A tryptophan on a loop marks one edge of the site on the target, a luciferase domain-containing protein from Planotetraspora. The rest is mostly helical, with nonpolar side chains among charged ones. The binder is a nanobody, numbered sequentially along its chain. Every structure, gain, loss and tie described here is computed rather than measured.

Target sequence: MSVSGIARQSMASRVLKQLETWPECRTGTAVCGSGAGVSVGARQILHLHTGNEAELWLTVPLIERMRPALESAQQVALEPHRDWIGIRLDTEDDADLLVALFSLAIRTHDEAEPEPEMSECLAG

Starting nanobody: QVQLVESGGGMVQPGGSLRLSCAASGFNFVFRAMSWVRRAPGKGPEWVSTIGGFEGTTYYADSVKGRFTISRDNAKNTLYLQMNSLKPEDTALYYCARLGPTFKFDEIMDYWGQGTQVTVSS

The predicted pose of the binder on its target:
């Protein structure tokens, strides 16, 4: 029996708690209805689904510039012509990668016009 | 395992130049902010310069602005510090450090190299 019988927190929950402390970020329900969303400005750019999956909005141009590095990260899923990437969140290192990519995305999205556009959560 | 290995230190006369390198492995280097920190004899660590992840913005301590240039080569997983117009007060052990993933809010460097010695002798 473990005295630390506190329920194990998902990596998605740990990322959410971390990002809630950031002044640029607002948290809420993902616009697709599955899990939590994190907004910067008018747009949700991060979806944290129940369990261990996340989706992060980059732009197609940014994905193409980063492609060799993104392809070398085994926890990252890329689809052709999609401006969102998928990120598996099984470990603390996975969570660190997501937060690092989120930080980069914030700077990129500050340069782009906000687009209040709905994005479907492919995980449901 | 995260490894940061500095090189390029040595002895140089005042006004001289050196280029430090830091080879990184064991993590996604391209996405992480990186810093140079130095320790002069008998003193605590002093922040020198930071570069953000990917095509990152550069930042410098006032004492080195205009003389030092931080850069990165993401294809080679290597961080650099070009040091020009060196002064005796630049004598220190120079460390390569990785910042935590929350660049904007992270004052904490989570991994350090072993350092490379720079000595500027008058």

Each variant mutates the nanobody and is compared with the baseline, the best design so far. Only improvements are carried forward.

Arg32→Tyr + Glu55→Val replaces a CDR1 arginine that grazes target Asp96 and Ala100, and a CDR2 glutamate paired with target Arg65. Against the baseline, this variant loses on predicted affinity. No reliable pose emerges; losing the salt bridge may contribute, but the two effects cannot be separated.

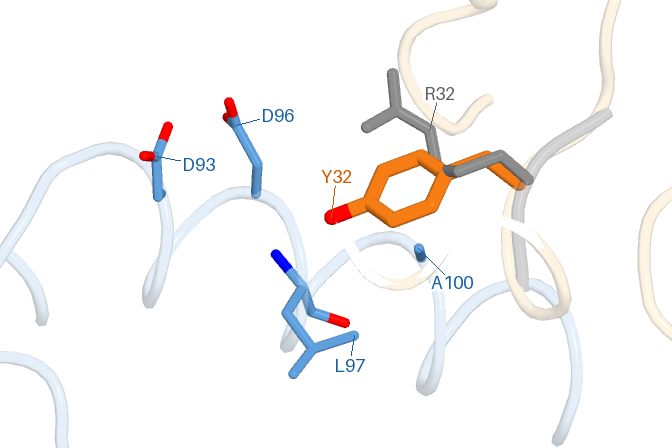
Arg32→Tyr is shown with the old side chain gray, the new one orange, and target Asp93, Asp96, Leu97 and Ala100 blue. Here and below, any dashes link polar atoms that lie close in one sampled model; only those that persist from model to model count as bonds in the text.

Pro101→Glu + Phe105→Asp alters CDR3, where the proline rests on target Asp96, Val99 and Ala100, and the phenylalanine on target Trp22, Pro23 and Glu24. This binder is predicted to engage less tightly. Its placement is uncertain, but target Asp96 and Glu24 could repel the added carboxylates.

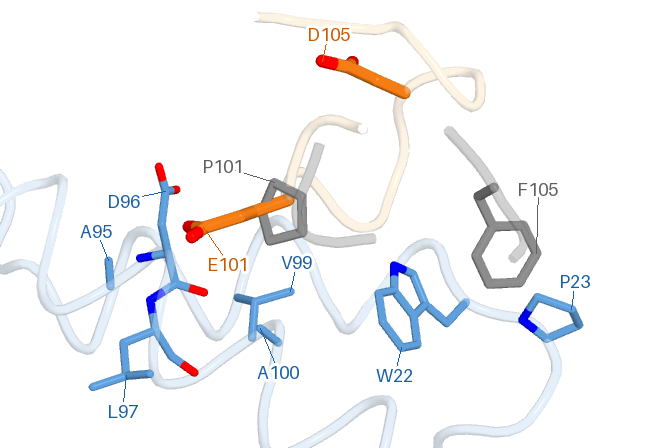
Pro101→Glu + Phe105→Asp is overlaid on the baseline pose near target Trp22, Asp96 and Val99.

Gly52→Asp + Phe105→Arg changes a CDR2 glycine with no steady contact and the same phenylalanine on the target's Trp22 loop. Computed binding strength stays about level. Asp52 pairs with target Arg107, and Arg105 lies on target Trp22 while pairing with Glu24. These salt bridges may offset lost packing, including that of binder Phe54 on target Leu104.

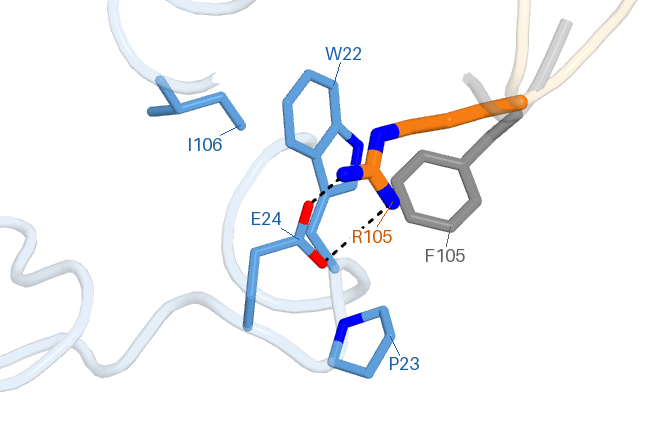
Phe105→Arg appears beside target Trp22, Pro23, Glu24 and Ile106.

Pro101→Tyr + Phe105→Leu enlarges the residue facing target Asp96, Val99 and Ala100 and removes the ring against target Trp22. The pair underperforms the baseline in predicted binding. Without a dependable pose, contacts cannot explain why.

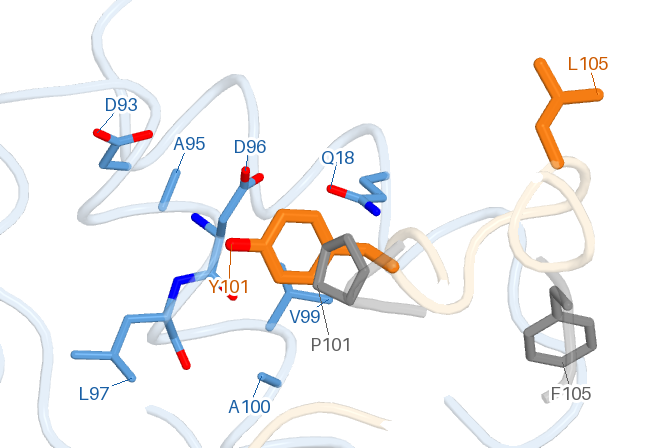
Pro101→Tyr + Phe105→Leu is overlaid on the baseline pose near target Gln18, Asp96, Val99 and Ala100.

Asn28→Thr + Lys104→Met replaces an asparagine touching target Leu97 and a lysine paired with target Glu24. Expected affinity is roughly maintained. Thr28 still touches Leu97, and Met104 lies against target Arg107, perhaps compensating for the salt bridge.

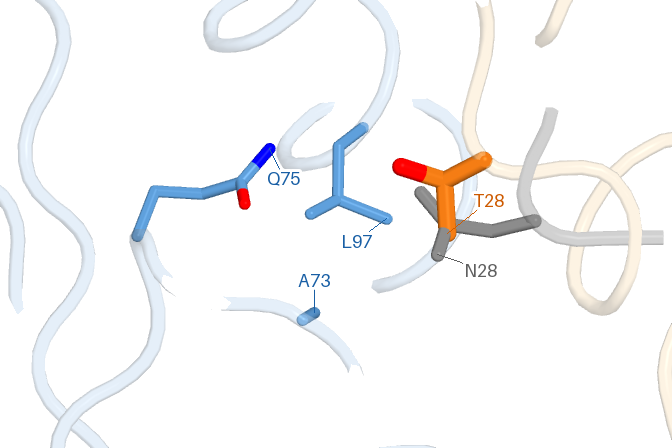
Asn28→Thr is shown with target Ala73, Gln75 and Leu97.

Phe31→Val + Glu55→Gln shrinks a side chain seated among target Met66, Ala69, Leu70, Leu97, Leu101 and Leu104, and neutralizes the partner of target Arg65. The variant loses on modelled affinity and cannot be placed reliably. Valine probably underfills this hydrophobic pocket, though the missing charge may also matter.

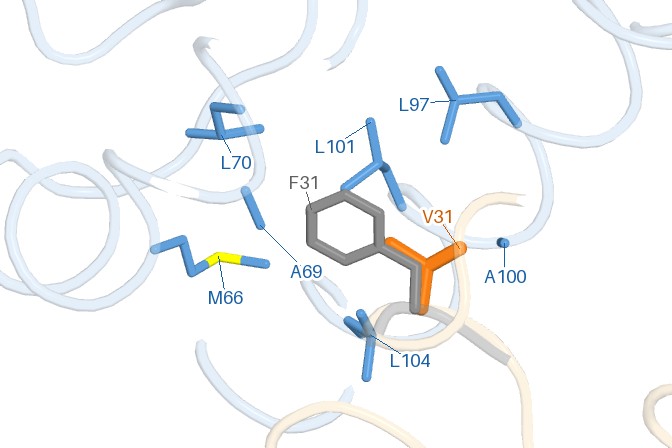
Phe31→Val is overlaid on the baseline pose among target Met66, Leu70, Leu97 and Leu101.

Pro101→Tyr + Phe103→Gly changes the proline on target Asp96, Val99 and Ala100, along with a phenylalanine lacking any consistent contact. This binder is predicted to engage more tightly and becomes the baseline. Tyr101 meets target Trp22, Ala100 and Ser103, while Gly103 brushes Trp22 and Glu24. Binder Thr102 loses its packing on Trp22, but binder Lys104 gains packing on target Ile106 and a backbone hydrogen bond to target Arg107, which also pairs with binder Glu107. Since the same tyrosine loses alongside Phe105→Leu, context matters: glycine's flexibility may let CDR3 settle differently.

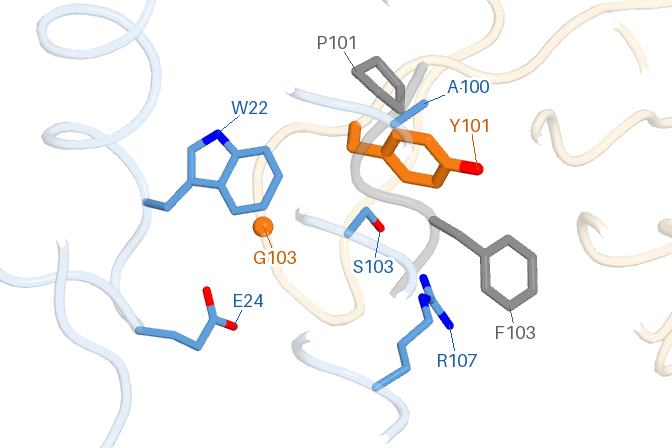
Pro101→Tyr + Phe103→Gly is shown near target Trp22, Glu24, Ser103 and Arg107, with the old binder overlaid on the new pose.

Arg32→Phe replaces an arginine that now rests on target Ala100. Predicted binding strength grows greatly, and the mutation is carried forward. Phe32 covers target Asp96, Leu97 and Ala100. A flat, nonpolar ring probably suits this helical patch better than a flexible, charged chain that forms no salt bridge there.

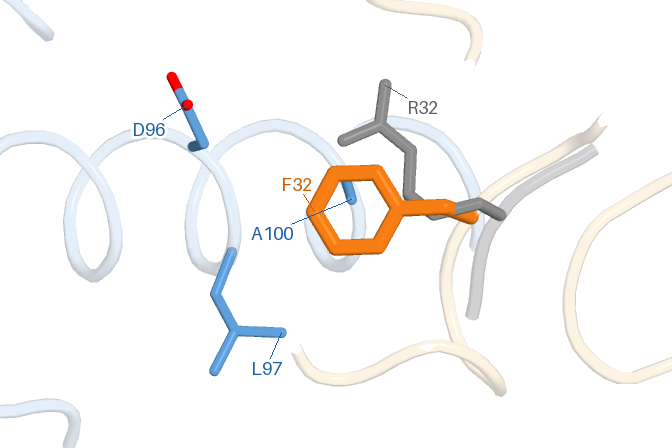
Arg32→Phe is shown with target Asp96, Leu97 and Ala100.

Tyr101→Lys + Gly103→His replaces a tyrosine now touching target Trp22, Val99, Ala100 and Ser103, with a backbone hydrogen bond to Gln18, and the glycine skimming target Trp22 and Glu24. The pair falls far below the baseline in computed affinity. Lys101 retains only Trp22. His103 packs against Trp22 and Glu24 and hydrogen-bonds to the latter, but binder Lys104 loses its packing and backbone bond there, and binder Asn28 loses its hydrogen bond to target Gln75. Reduced helix coverage and a less flexible loop may both contribute.

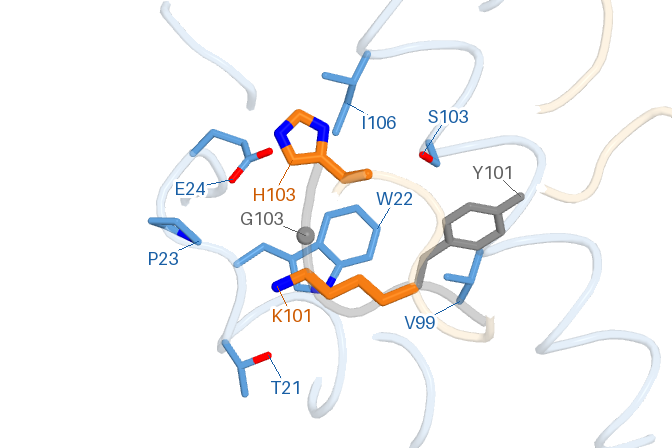
Tyr101→Lys + Gly103→His appears beside target Trp22, Glu24, Val99 and Ser103.

Phe54→Leu + Thr102→Val changes a ring lying on target Arg65, Met66 and Leu104, and a threonine grazing target Trp22. Predicted affinity worsens. The pose shifts, leaving Leu54 on Met66 alone and Val102 lightly touching target Ser103, Ile106 and Arg107. Binder Tyr101 trades its bond to target Gln18 for one to Glu24, while CDR1 loses contacts with target Gln75 and Ala69. Leucine may brace this edge less well, although its effect is not isolated.

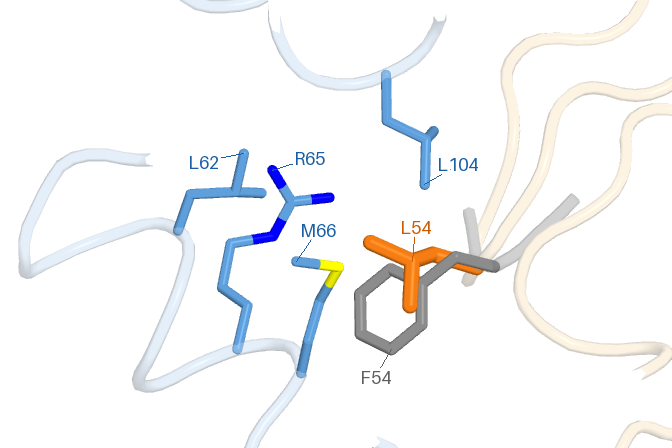
Phe54→Leu is shown with target Leu62, Arg65, Met66 and Leu104.

Tyr101→Pro + Phe105→Tyr restores proline where tyrosine contacts target Gln18, Trp22, Val99, Ala100 and Ser103, and adds a hydroxyl to a ring now against target Arg107. The variant wins on predicted affinity and becomes the baseline. Pro101 sits on Trp22, Val99 and Ser103, Tyr105 only brushes target Arg107 and Asp110, and binder Thr102 gains a backbone hydrogen bond to Trp22. Proline may steady the glycine-containing loop, and tyrosine may suit its charged surroundings, but neither earns the credit alone.

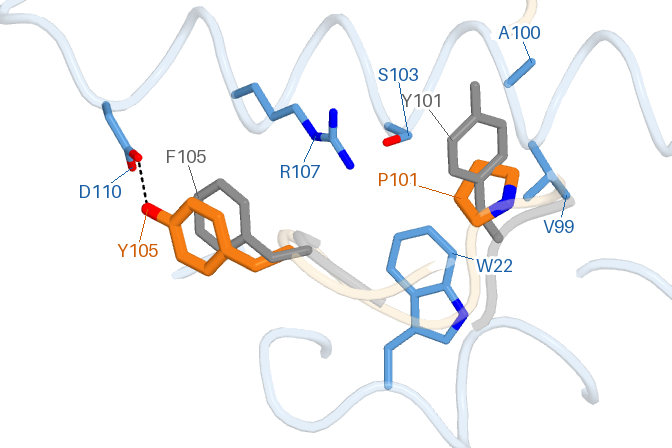
Tyr101→Pro + Phe105→Tyr appears with target Trp22, Val99, Ser103, Arg107 and Asp110.

Phe54→Trp enlarges the ring on target Arg65 and Met66. This binder is expected to engage about as tightly as the baseline. Trp54 additionally reaches target Leu104, and binder Pro101 gains target Ala100, but binder Val30 leaves target Ala69, so the changes may cancel.

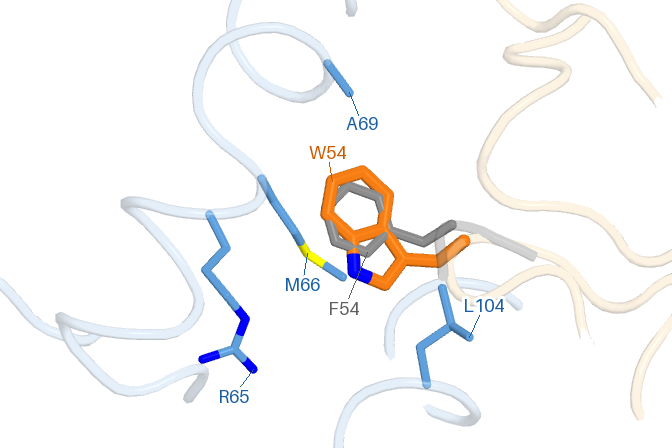
Phe54→Trp is shown with target Arg65, Met66, Ala69 and Leu104.

Gly26→Lys adds a charge where the binder skims target Asp93. Modelled binding strength is essentially unchanged. Lys26 remains in marginal contact, probably too peripheral for a lasting salt bridge.

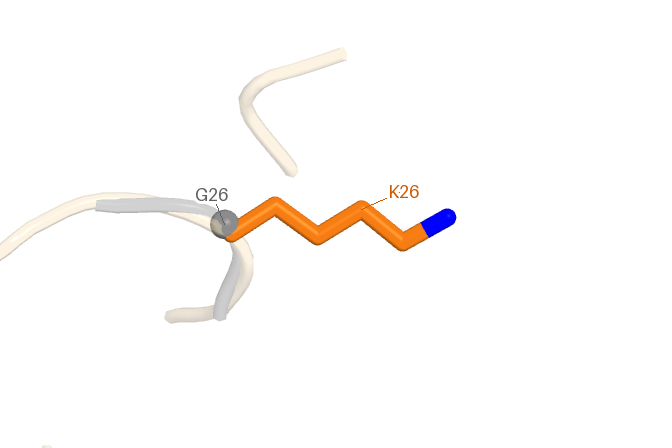
Gly26→Lys is shown with no target residue close enough to draw.

Gly26→Ser + Arg98→Lys changes that glycine near target Asp93 and a CDR3 arginine paired with target Asp96. The pair greatly underperforms the baseline in predicted binding. Neither new residue holds a steady contact, binder Pro101 slips from target Trp22 and Ser103 toward Asp96, and the bond to target Gln75 disappears. Because position 26 tolerates lysine, the likelier cause is at 98, where lysine keeps the charge but lacks arginine's reach and paired hydrogen bonding.

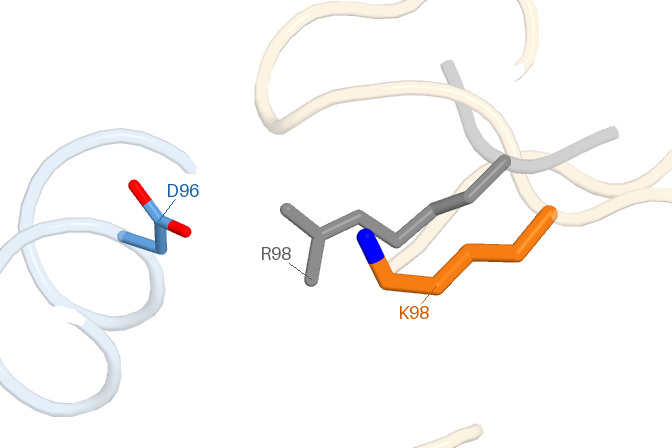
Arg98→Lys appears beside target Asp96.

Phe31→Tyr adds a hydroxyl to the ring in the target's pocket of Met66, Ala69 and leucines. Computed affinity worsens sharply. Tyr31 hydrogen-bonds to the backbone of target Ala69 and Leu70 but loses Leu104, and binder Asn28 loses its bond to target Gln75. The new bonds apparently fail to repay the cost of burying a polar group in a snug, nonpolar space.

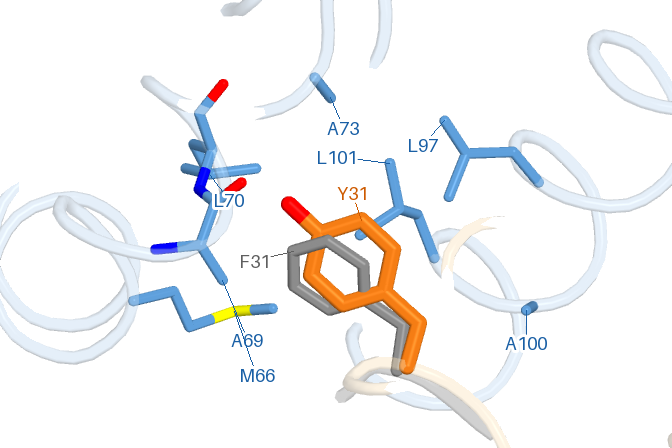
Phe31→Tyr is shown among target Met66, Ala69, Leu70, Leu97 and Leu101.

Phe31→Ile + Phe32→Thr removes both the pocket ring and its neighbour on target Asp96, Leu97 and Ala100. The variant loses heavily on predicted affinity and has no trustworthy pose. Short, branched side chains presumably cannot cover the same surface.

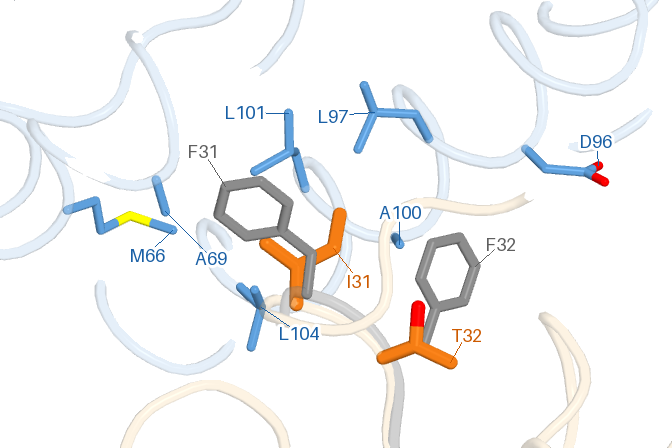
Phe31→Ile + Phe32→Thr is overlaid on the baseline pose near target Met66, Asp96, Leu97 and Ala100.

Phe31→Pro + Glu107→Gly replaces the pocket ring and the glutamate paired with target Arg107. This binder is predicted to engage far less tightly. Its pose is unresolved, but an underfilled pocket, a distorted CDR1 and a missing salt bridge are all plausible causes.

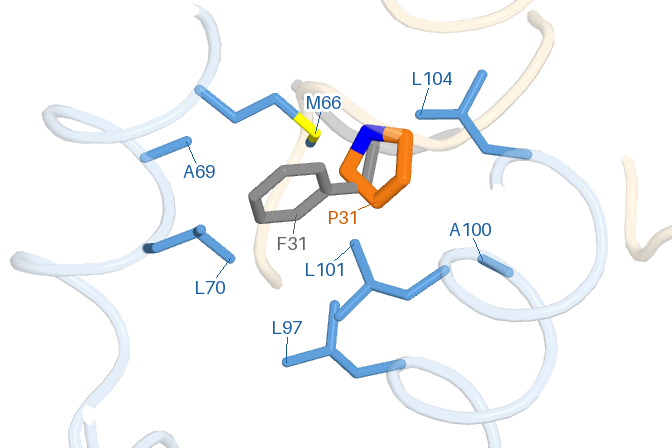
Phe31→Pro is shown with target Met66, Leu70, Leu97, Leu101 and Leu104.

The best design overall carries Arg32→Phe + Phe103→Gly + Phe105→Tyr, with position 101 back at proline. Its predicted binding is far stronger than the starting design's, and its interface is modelled with confidence.

Final nanobody: QVQLVESGGGMVQPGGSLRLSCAASGFNFVFFAMSWVRRAPGKGPEWVSTIGGFEGTTYYADSVKGRFTISRDNAKNTLYLQMNSLKPEDTALYYCARLGPTGKYDEIMDYWGQGTQVTVSS

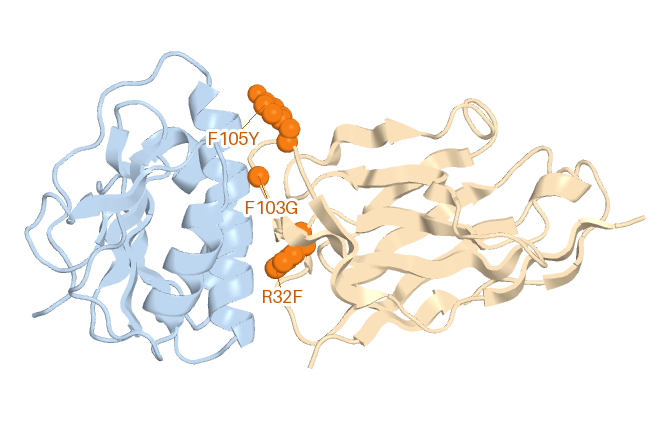
The final complex shows the target in pale blue and the binder in pale orange, with side chains that differ from the start as orange spheres.

The predictions favor a binder with adjacent phenylalanines in CDR1: Phe31 in the target's methionine- and leucine-lined pocket, and Phe32 across target Asp96, Leu97 and Ala100. An aromatic residue at binder position 54, either phenylalanine or tryptophan, covers target Arg65 and Met66. In CDR3, the favored combination is Pro101, Gly103 and Tyr105, with the proline against target Trp22 and Thr102 making a backbone hydrogen bond to it. Complementary charges surround this core, as binder Glu55, Arg98, Lys104 and Glu107 pair with target Arg65, Asp96, Asp110 and Arg107, respectively, though no pair is tested alone.

On the binder, the predictions most clearly disfavor a hydroxyl on the ring at 31. Paired mutations also argue against smaller residues at 31 or 54, a charge at 101, and lysine in place of Arg98. Added polar contacts bring no predicted gain in these variants when nonpolar packing is lost without replacement.